Redesigning a minibinder against a Bacillus B12-binding domain

A methionine, with its long, flexible, nonpolar side chain, marks this site on a cobalamin B12-binding domain-containing protein from Bacillus sp. B1-b2. It lies just past a loop bearing a tyrosine and a phenylalanine, and a neighboring helix completes the surface.

The target sequence is: MRGFIIRYQWEKEKMGNVQARKVMLFCPEAEHHTLGLKMCASTFEEYGWITRNLGANLPLEHALYMARKWNPDVIAISFTMSYTIPKLEQYISTFSDINNKPDIIIGSRLLNEYSFEMLKDNHIYLLNDQYSLKNWIIHYAKERALLNMMHGEQR

The starting 75-residue minibinder is: SPSPYTKSERIERFRDTVREIIRKLQRKHAAYVAAGDSAKAAETLAQIELMQKYLVKVEARLAEVRAEERAERRQ

In silico complex, binder last:
């Protein structure tokens, strides 16, 4: 009896503390194509995420302000042009430094043509299509549930 | 997951990616010049110049990291 109760409590603590998840989505300054962004937001909503789609052509200062104010769990950045990469690196660096420590998703079809391995890190993910996005969202939920089990209950 | 590459190797691969992007833009520029599309040619040339400046930054970062890695081996 006591061993079962302790094990049950341990398992419940691992599974607890799932909060509504928030994703902030945008295209960097000088990127104007929003179709991929709208599809990405819809996919997140399908899995119960709260979305804030800030649209195209979003300057870094405005994106940073909104991220600090809203504290998203995930920041999703979409781009289509190869020459956006220098600017994109500034966005990534900035969001990697905020206290909330959001995971960063970079979405582009250019990932099919070029290697961007330098941009990857433990919290930075490169996704090239809707299938990879769906898999990422599913894995994120499993990964967070496992972390909660290892660290006990959270609110 | 941890990368299987060293920091300098990851930058080297990225440098090669930037070089390939520049080569593609240069081919696009040449095609616009040949087609007489001066507006697109000028736009593409500006993109090439932006990426060439970025490549200089990437190469400088690579040199810096290689020096750090050499210094670490001496420690």
């Amino acid at each position: 009896m006591r061993g079962f109760i302790i094990r049950y409590q341990w398992e419940k603590e691992k599974m607890g503390n799932v909060q509504a998840r928030k994703v902030m989505l945008f295209c960097p300054e000088a990127e104007h194509h929003t179709l991929g962004l709208k599809m990405c937001a819809s996919t997140f909503e399908e899995y119960g995420w709260i979305t804030r789609n800030l649209g195209a052509n979003l300057p870094l200062e405005h994106a940073l302000y909104m991220a600090r104010k809203w504290n998203p769990d995930v920041i999703a950045i979409s781009f289509t042009m190869s020459y956006t990469i220098p600017k994109l690196e500034q966005y990534i660096s900035t969001f990697s430094d905020i206290n909330n420590k959001p995971d960063i998703i970079i979405g582009s079809r250019l990932l099919n043509e070029y290697s961007f391995e330098m941009l990857k890190d433990n919290h930075i993910y490169l996704l090239n299509d809707q299938y990879s996005l769906k898999n990422w969202i599913i894995h994120y939920a499993k990964e967070r549930a496992l972390l909660n089990m290892m660290h006990g209950e959270q609110r | 997951s941890p990368s299987p590459y060293t920091k300098s190797e990851r930058i080297e691969r990225f440098r090669d990616t930037v070089r390939e992007i520049i080569r593609k833009l240069q081919r696009k520029h040449a095609a616009y010049v040949a087609a007489g599309d001066s507006a697109k040619a000028a736009e593409t040339l500006a993109q090439i110049e932006l990426m060439q400046k970025y490549l200089v930054k990437v190469e400088a970062r690579l040199a810096e990291v290689r020096a750090e890695e050499r210094a670490e081996r001496r420690q």

Every structure and effect described here comes from comparing predicted interfaces, and none is measured. Each mutant is made from the incumbent, the best design so far, and judged against it. Residues numbered up to 75 are the binder's, and all higher numbers are the target's.

The first mutant is Phe14Ile, in the binder's first helix, where the ring rests against Ile85, Phe116 and Met118. It is computed to be unfavorable. The binder shifts, and isoleucine touches Met118 and Leu119 but not Ile85 or Phe116. A shorter, branched side chain probably cannot span this nonpolar patch.

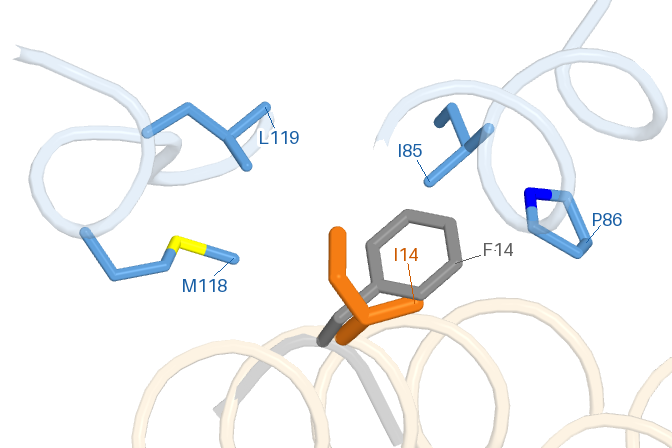
Phe14Ile near Ile85, Pro86, Met118 and Leu119, with the old binder laid onto the new pose, the old side chain gray, the new one orange and target residues blue. Throughout, dashed lines are the polar contacts of just the one model drawn; only those that persist from model to model count as bonds in the text.

Pro2Leu and Lys24Leu come together. Pro2, in a loop, has no lasting target contact, while Lys24 forms a salt bridge with Glu113. The computed effect is strongly unfavorable, and no reliable complex emerges. Losing the charge pair is a plausible cause, though neither mutation is tested alone.

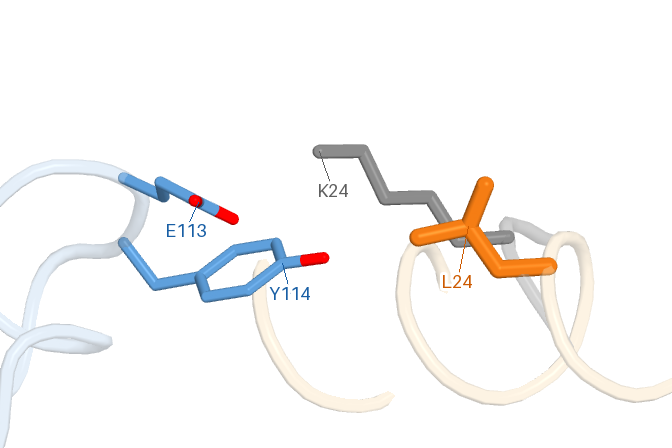
Lys24Leu beside Glu113 and Tyr114.

In the second helix, Leu50Met and Arg61Lys replace a leucine touching Pro86 and an arginine paired with Glu89. The pair is computed to be neutral, so the incumbent stays. Met50 leans on Tyr83 instead, and Lys61 finds no steady partner. The salt bridge may be dispensable here, or its loss may be offset.

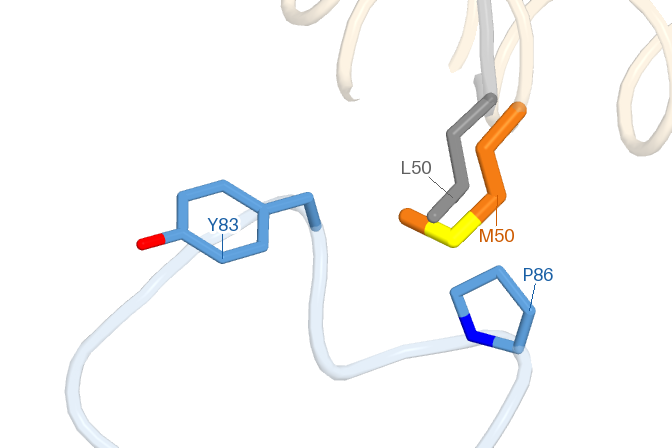
Leu50Met beside Tyr83 and Pro86.

Thr17Ser and Ile21Ser shrink neighbors on the first helix. Thr17 touches Tyr114 and hydrogen-bonds to the Ser115 backbone, and Ile21 lies against Ser82 and Tyr114. This mutant is computed to be very unfavorable, with no dependable placement. Removing so much nonpolar surface may leave Tyr114 poorly covered.

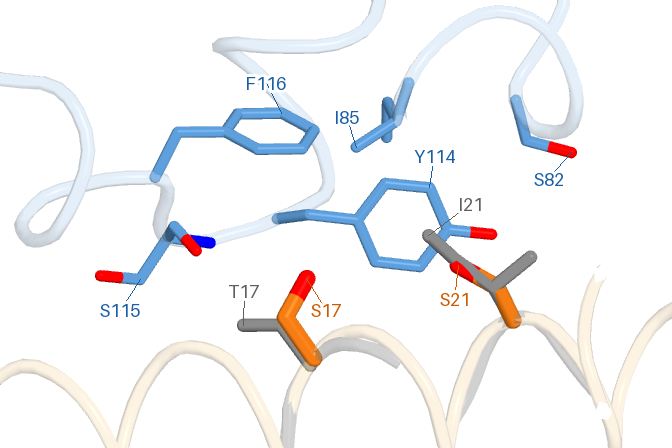
Thr17Ser and Ile21Ser, laid onto the earlier pose, near Ser82, Tyr114 and Ser115.

Met51Phe and Tyr54Phe alter the residues around Pro86. Met51 also contacts Tyr83, while Tyr54 touches Ile85 and hydrogen-bonds to Glu89. The result is computed to be unfavorable, and the binder's position becomes uncertain. Either the rigid ring at 51 or the missing hydroxyl at 54 could be responsible.

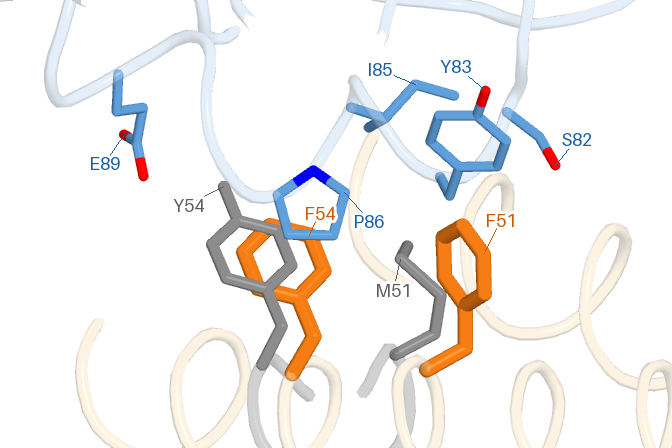
Met51Phe and Tyr54Phe near Tyr83, Ile85, Pro86 and Glu89.

Glu20Met and Ile21Asn change two residues that lean on Tyr114. Together they are computed to be highly unfavorable, leaving no trustworthy pose. Polar asparagine is probably a poor substitute for isoleucine against an aromatic ring, although the methionine may contribute.

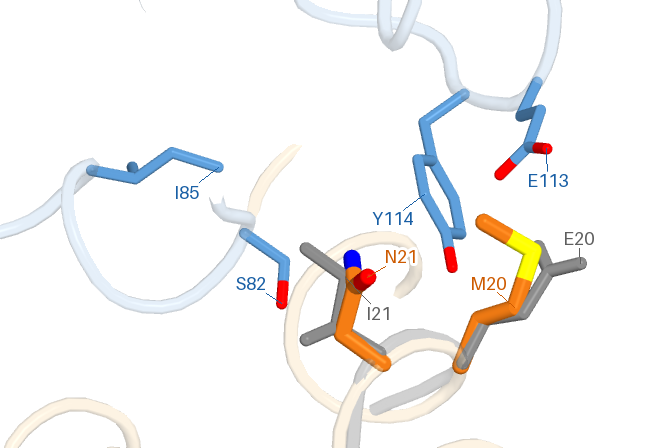
Glu20Met and Ile21Asn, laid onto the earlier pose, near Ser82, Glu113 and Tyr114.

Ile21Tyr enlarges the residue between Ser82 and Tyr114, and Arg61Pro removes the partner of Glu89. The computation finds this strongly unfavorable and cannot place the binder with confidence. Tyrosine may crowd its neighbors, and proline tends to disrupt helices, so the cause is ambiguous.

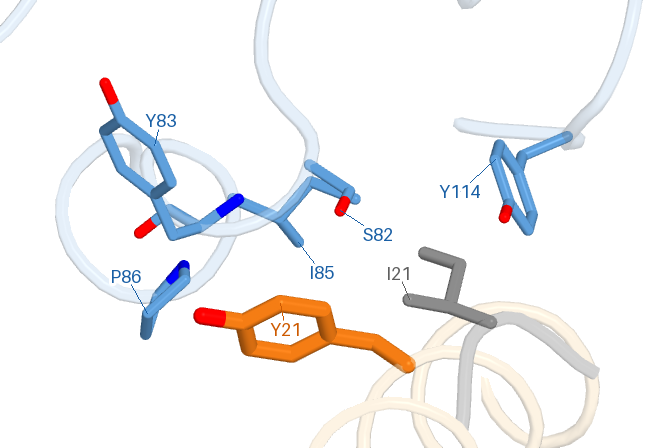
Ile21Tyr near Ser82, Tyr83 and Tyr114.

Leu50Tyr replaces a leucine that contacts Pro86. Its computed effect is essentially nil, and the incumbent is kept. Tyrosine meets the same proline, suggesting room for a larger side chain but no reward for it.

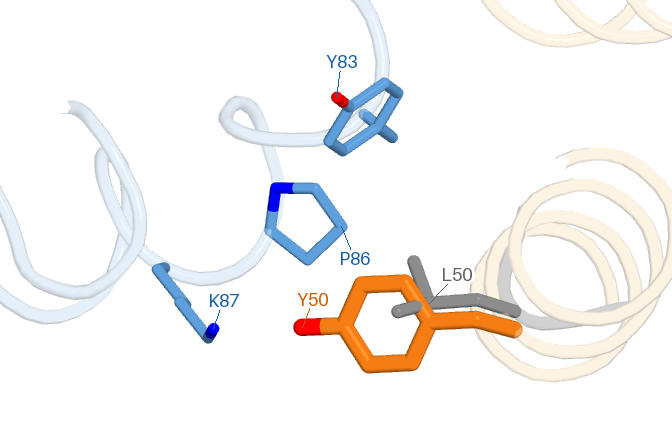
Leu50Tyr near Tyr83, Pro86 and Lys87.

Thr17Ser, now alone, removes a methyl group from the residue contacting Tyr114 and the Ser115 backbone. It is computed to be favorable and becomes the incumbent. The binder shifts, with Ser17 against Phe116 and the N-terminal residues reaching Asp121 and Asn122, while Arg10 gives up hydrogen bonds to the Glu117 and Lys120 backbone. The gain may come from this rearrangement as a whole. It also implicates Ile21Ser in the earlier double-serine result.

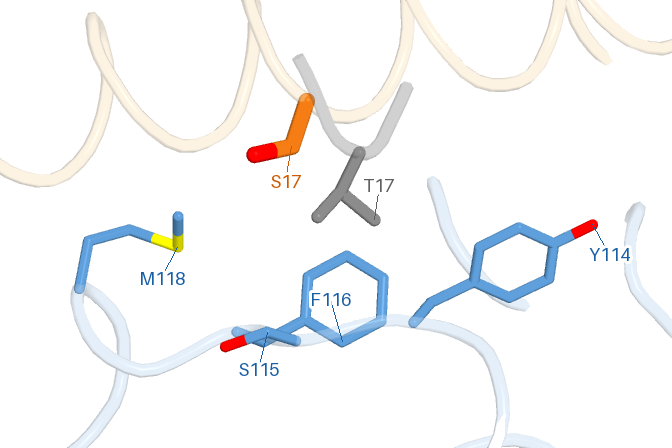
Thr17Ser near Tyr114, Ser115, Phe116 and Met118.

Phe14Leu and Tyr54Met follow. In the shifted pose, Phe14 nestles among Ile85, Pro86, Leu88, Glu89, Phe116, Met118 and Leu119, while Tyr54 touches Pro86 and hydrogen-bonds to Lys87. Replacing both is computed to be very unfavorable, with no credible complex. The flat rings probably supply a fit that these aliphatic chains lack.

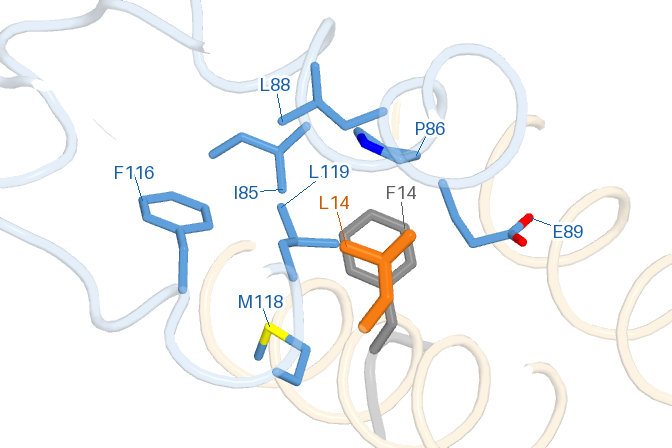
Phe14Leu among Ile85, Leu88, Phe116, Met118 and Leu119.

Arg61Glu reverses the charge of a residue that now pairs with Glu89 and hydrogen-bonds to Ser93. The reversal is computed to be unfavorable. The binder moves, its N-terminal contacts disappear, and Glu61 only grazes Met118. Repulsion from Glu89 is a likely reason.

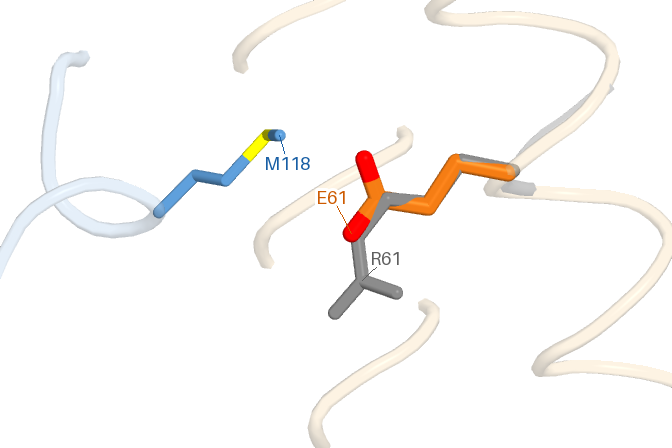
Arg61Glu near Met118, with the old binder laid onto the new pose.

Phe14Ile returns in the Ser17 background, where the ring is surrounded by residues including Ile85, Leu88 and Phe116. Here it is computed to be strongly unfavorable, and no reliable pose forms. The penalty may be greater than before because this arrangement depends more on the ring.

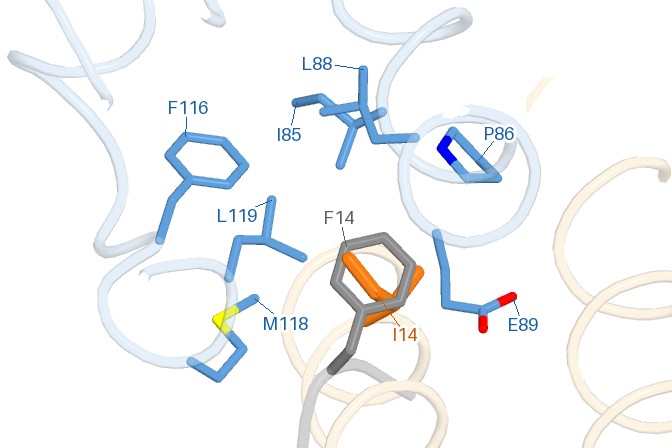
Phe14Ile among Ile85, Leu88, Phe116, Met118 and Leu119.

Ile11Arg accompanies Phe14Ile, placing a positive charge where Ile11 touches Glu89 while again replacing the enclosed ring. This combination is computed to be highly unfavorable. Arg11 makes no lasting contact, and in a shifted pose Ile14 reaches only Glu117 and Met118. A new salt bridge from Arg13 to Glu117 apparently cannot make up for the lost packing.

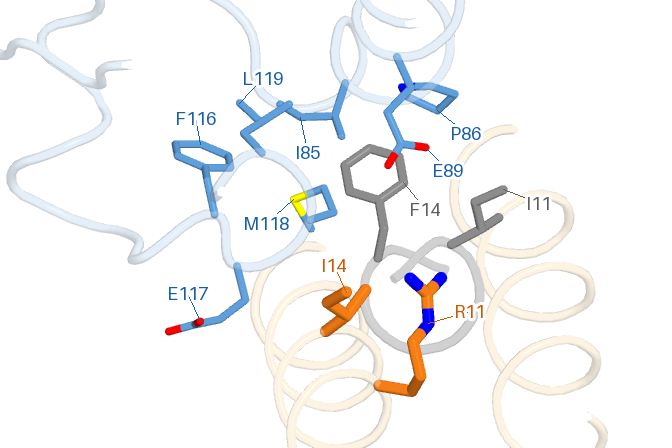
Ile11Arg and Phe14Ile near Glu89, Phe116, Glu117 and Met118.

Ser17Gln and Glu20Ala lengthen the residue touching Phe116 and trim one that now has no steady contact. The pair is computed to be favorable and is carried forward. Gln17 lies against Tyr114 and hydrogen-bonds to Ser115 and the Phe116 backbone, while Ala20 just brushes Tyr114. The binder shifts, releasing Asp121 and Asn122 but restoring Ile11 against Met118, Ile21 against Ser82 and Gln47 against Tyr83. Glutamine's reach and amide group seem suited to the loop, though the two mutations cannot be credited separately.

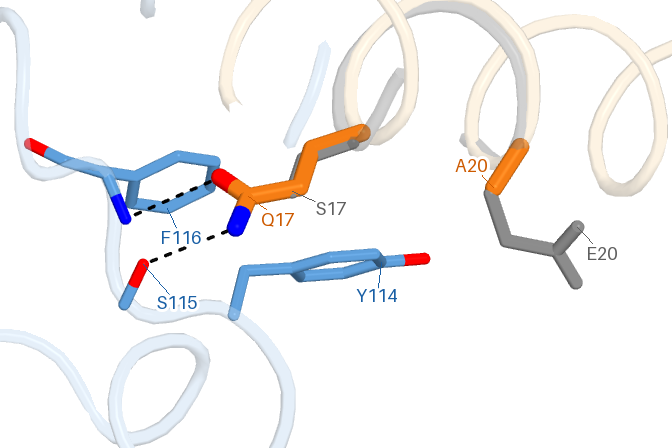
Ser17Gln and Glu20Ala near Tyr114, Ser115 and Phe116, with the old binder laid onto the new pose.

Met51Ile puts a branched side chain where methionine meets Tyr83 and Pro86. The computed outcome is strongly unfavorable. Isoleucine touches the same residues, so the contacts do not explain it; methionine's flexibility may allow a closer fit.

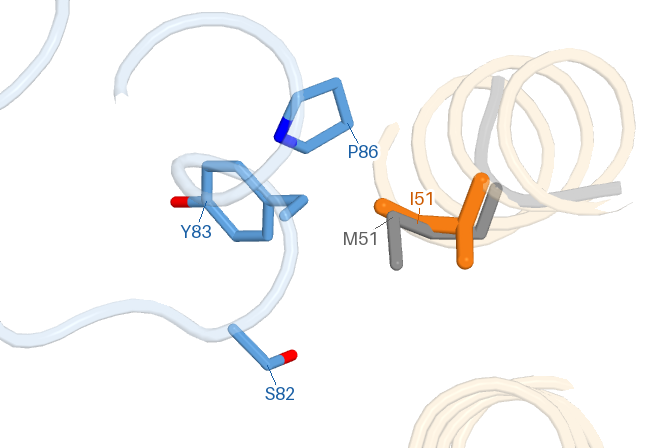
Met51Ile near Ser82, Tyr83 and Pro86.

Tyr54Phe, alone this time, removes the hydroxyl that bonds to Glu89 from a ring lying against Ile85, Pro86 and Glu89. It is computed to be very unfavorable. The ring keeps all those neighbors, which points to the lost hydrogen bond as the cause.

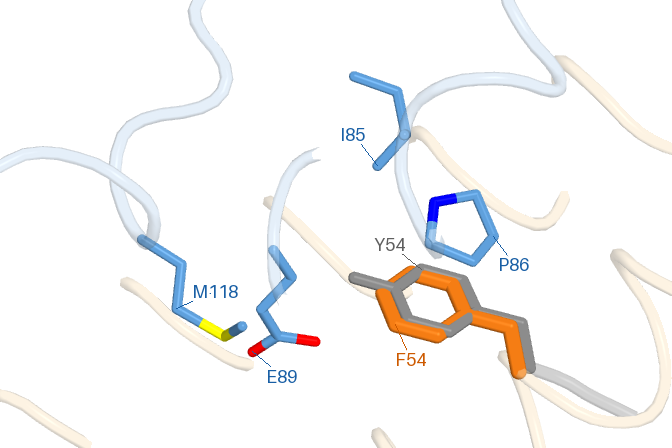
Tyr54Phe near Ile85, Pro86 and Glu89.

Phe14Leu and Leu50Asp change the contact with Ile85, Phe116 and Met118 and the contact with Pro86. The mutant is computed to be highly unfavorable, without a dependable pose. Leucine may underfill the patch and aspartate puts a charge beside proline, so either could matter.

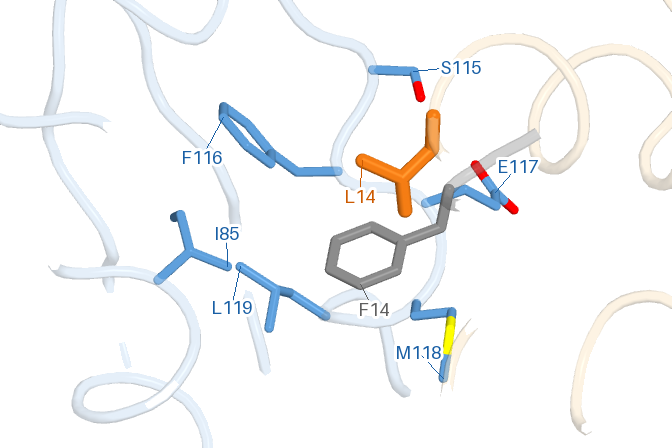
Phe14Leu near Ile85, Phe116, Met118 and Leu119.

Ile11Ser and Phe14Met replace two residues touching Met118, the latter also touching Ile85 and Phe116. They are computed to be strongly unfavorable. Ser11 loses contact, Met14 keeps Ile85 and Met118 but misses Phe116, and Gln17 trades its hydrogen bonds for one to the Ser115 backbone. Thinner nonpolar packing may unsettle the adjacent polar contacts.

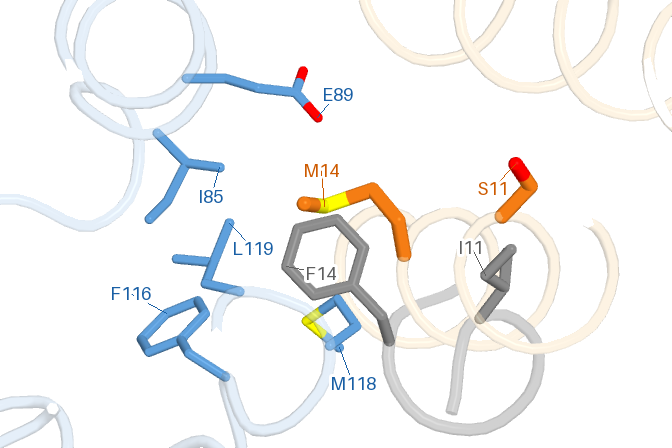
Ile11Ser and Phe14Met near Ile85, Phe116 and Met118.

The best design overall differs from the start by Thr17Gln, reached through serine, and Glu20Ala. Its interface is confidently predicted and is computed to be far more favorable than the original.

Its sequence is: SPSPYTKSERIERFRDQVRAIIRKLQRKHAAYVAAGDSAKAAETLAQIELMQKYLVKVEARLAEVRAEERAERRQ

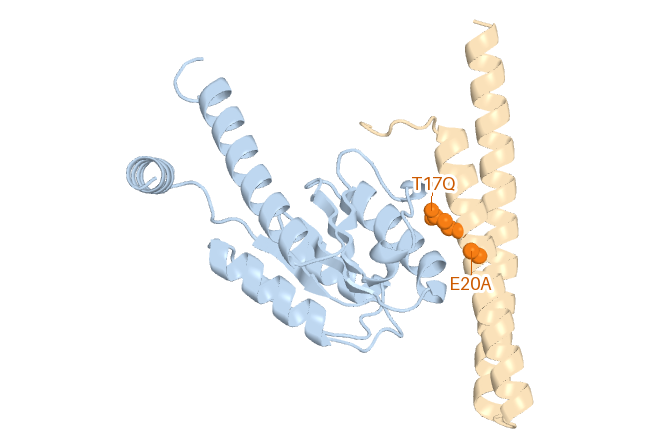
The final complex, with the target pale blue, the binder pale orange and the side chains at the mutated positions, Thr17Gln and Glu20Ala, as orange spheres.

Against this target, the predictions favor a nonpolar core bordered by well-placed polar groups. They favor phenylalanine at binder position 14, spanning Ile85, Phe116 and Met118, tyrosine at 54, with its hydroxyl on Glu89, and methionine at 51, over Tyr83 and Pro86. Along the target's loop they favor glutamine at 17 together with alanine at 20. Isoleucines at 11 and 21 and the Lys24 salt bridge to Glu113 look worth keeping, although that evidence comes from paired mutations. Position 50 tolerates other large, mostly nonpolar side chains. The predictions argue against aliphatic replacements at 14, small polar residues at 21, isoleucine at 51, removing the hydroxyl at 54, and a negative charge at 61 near Glu89.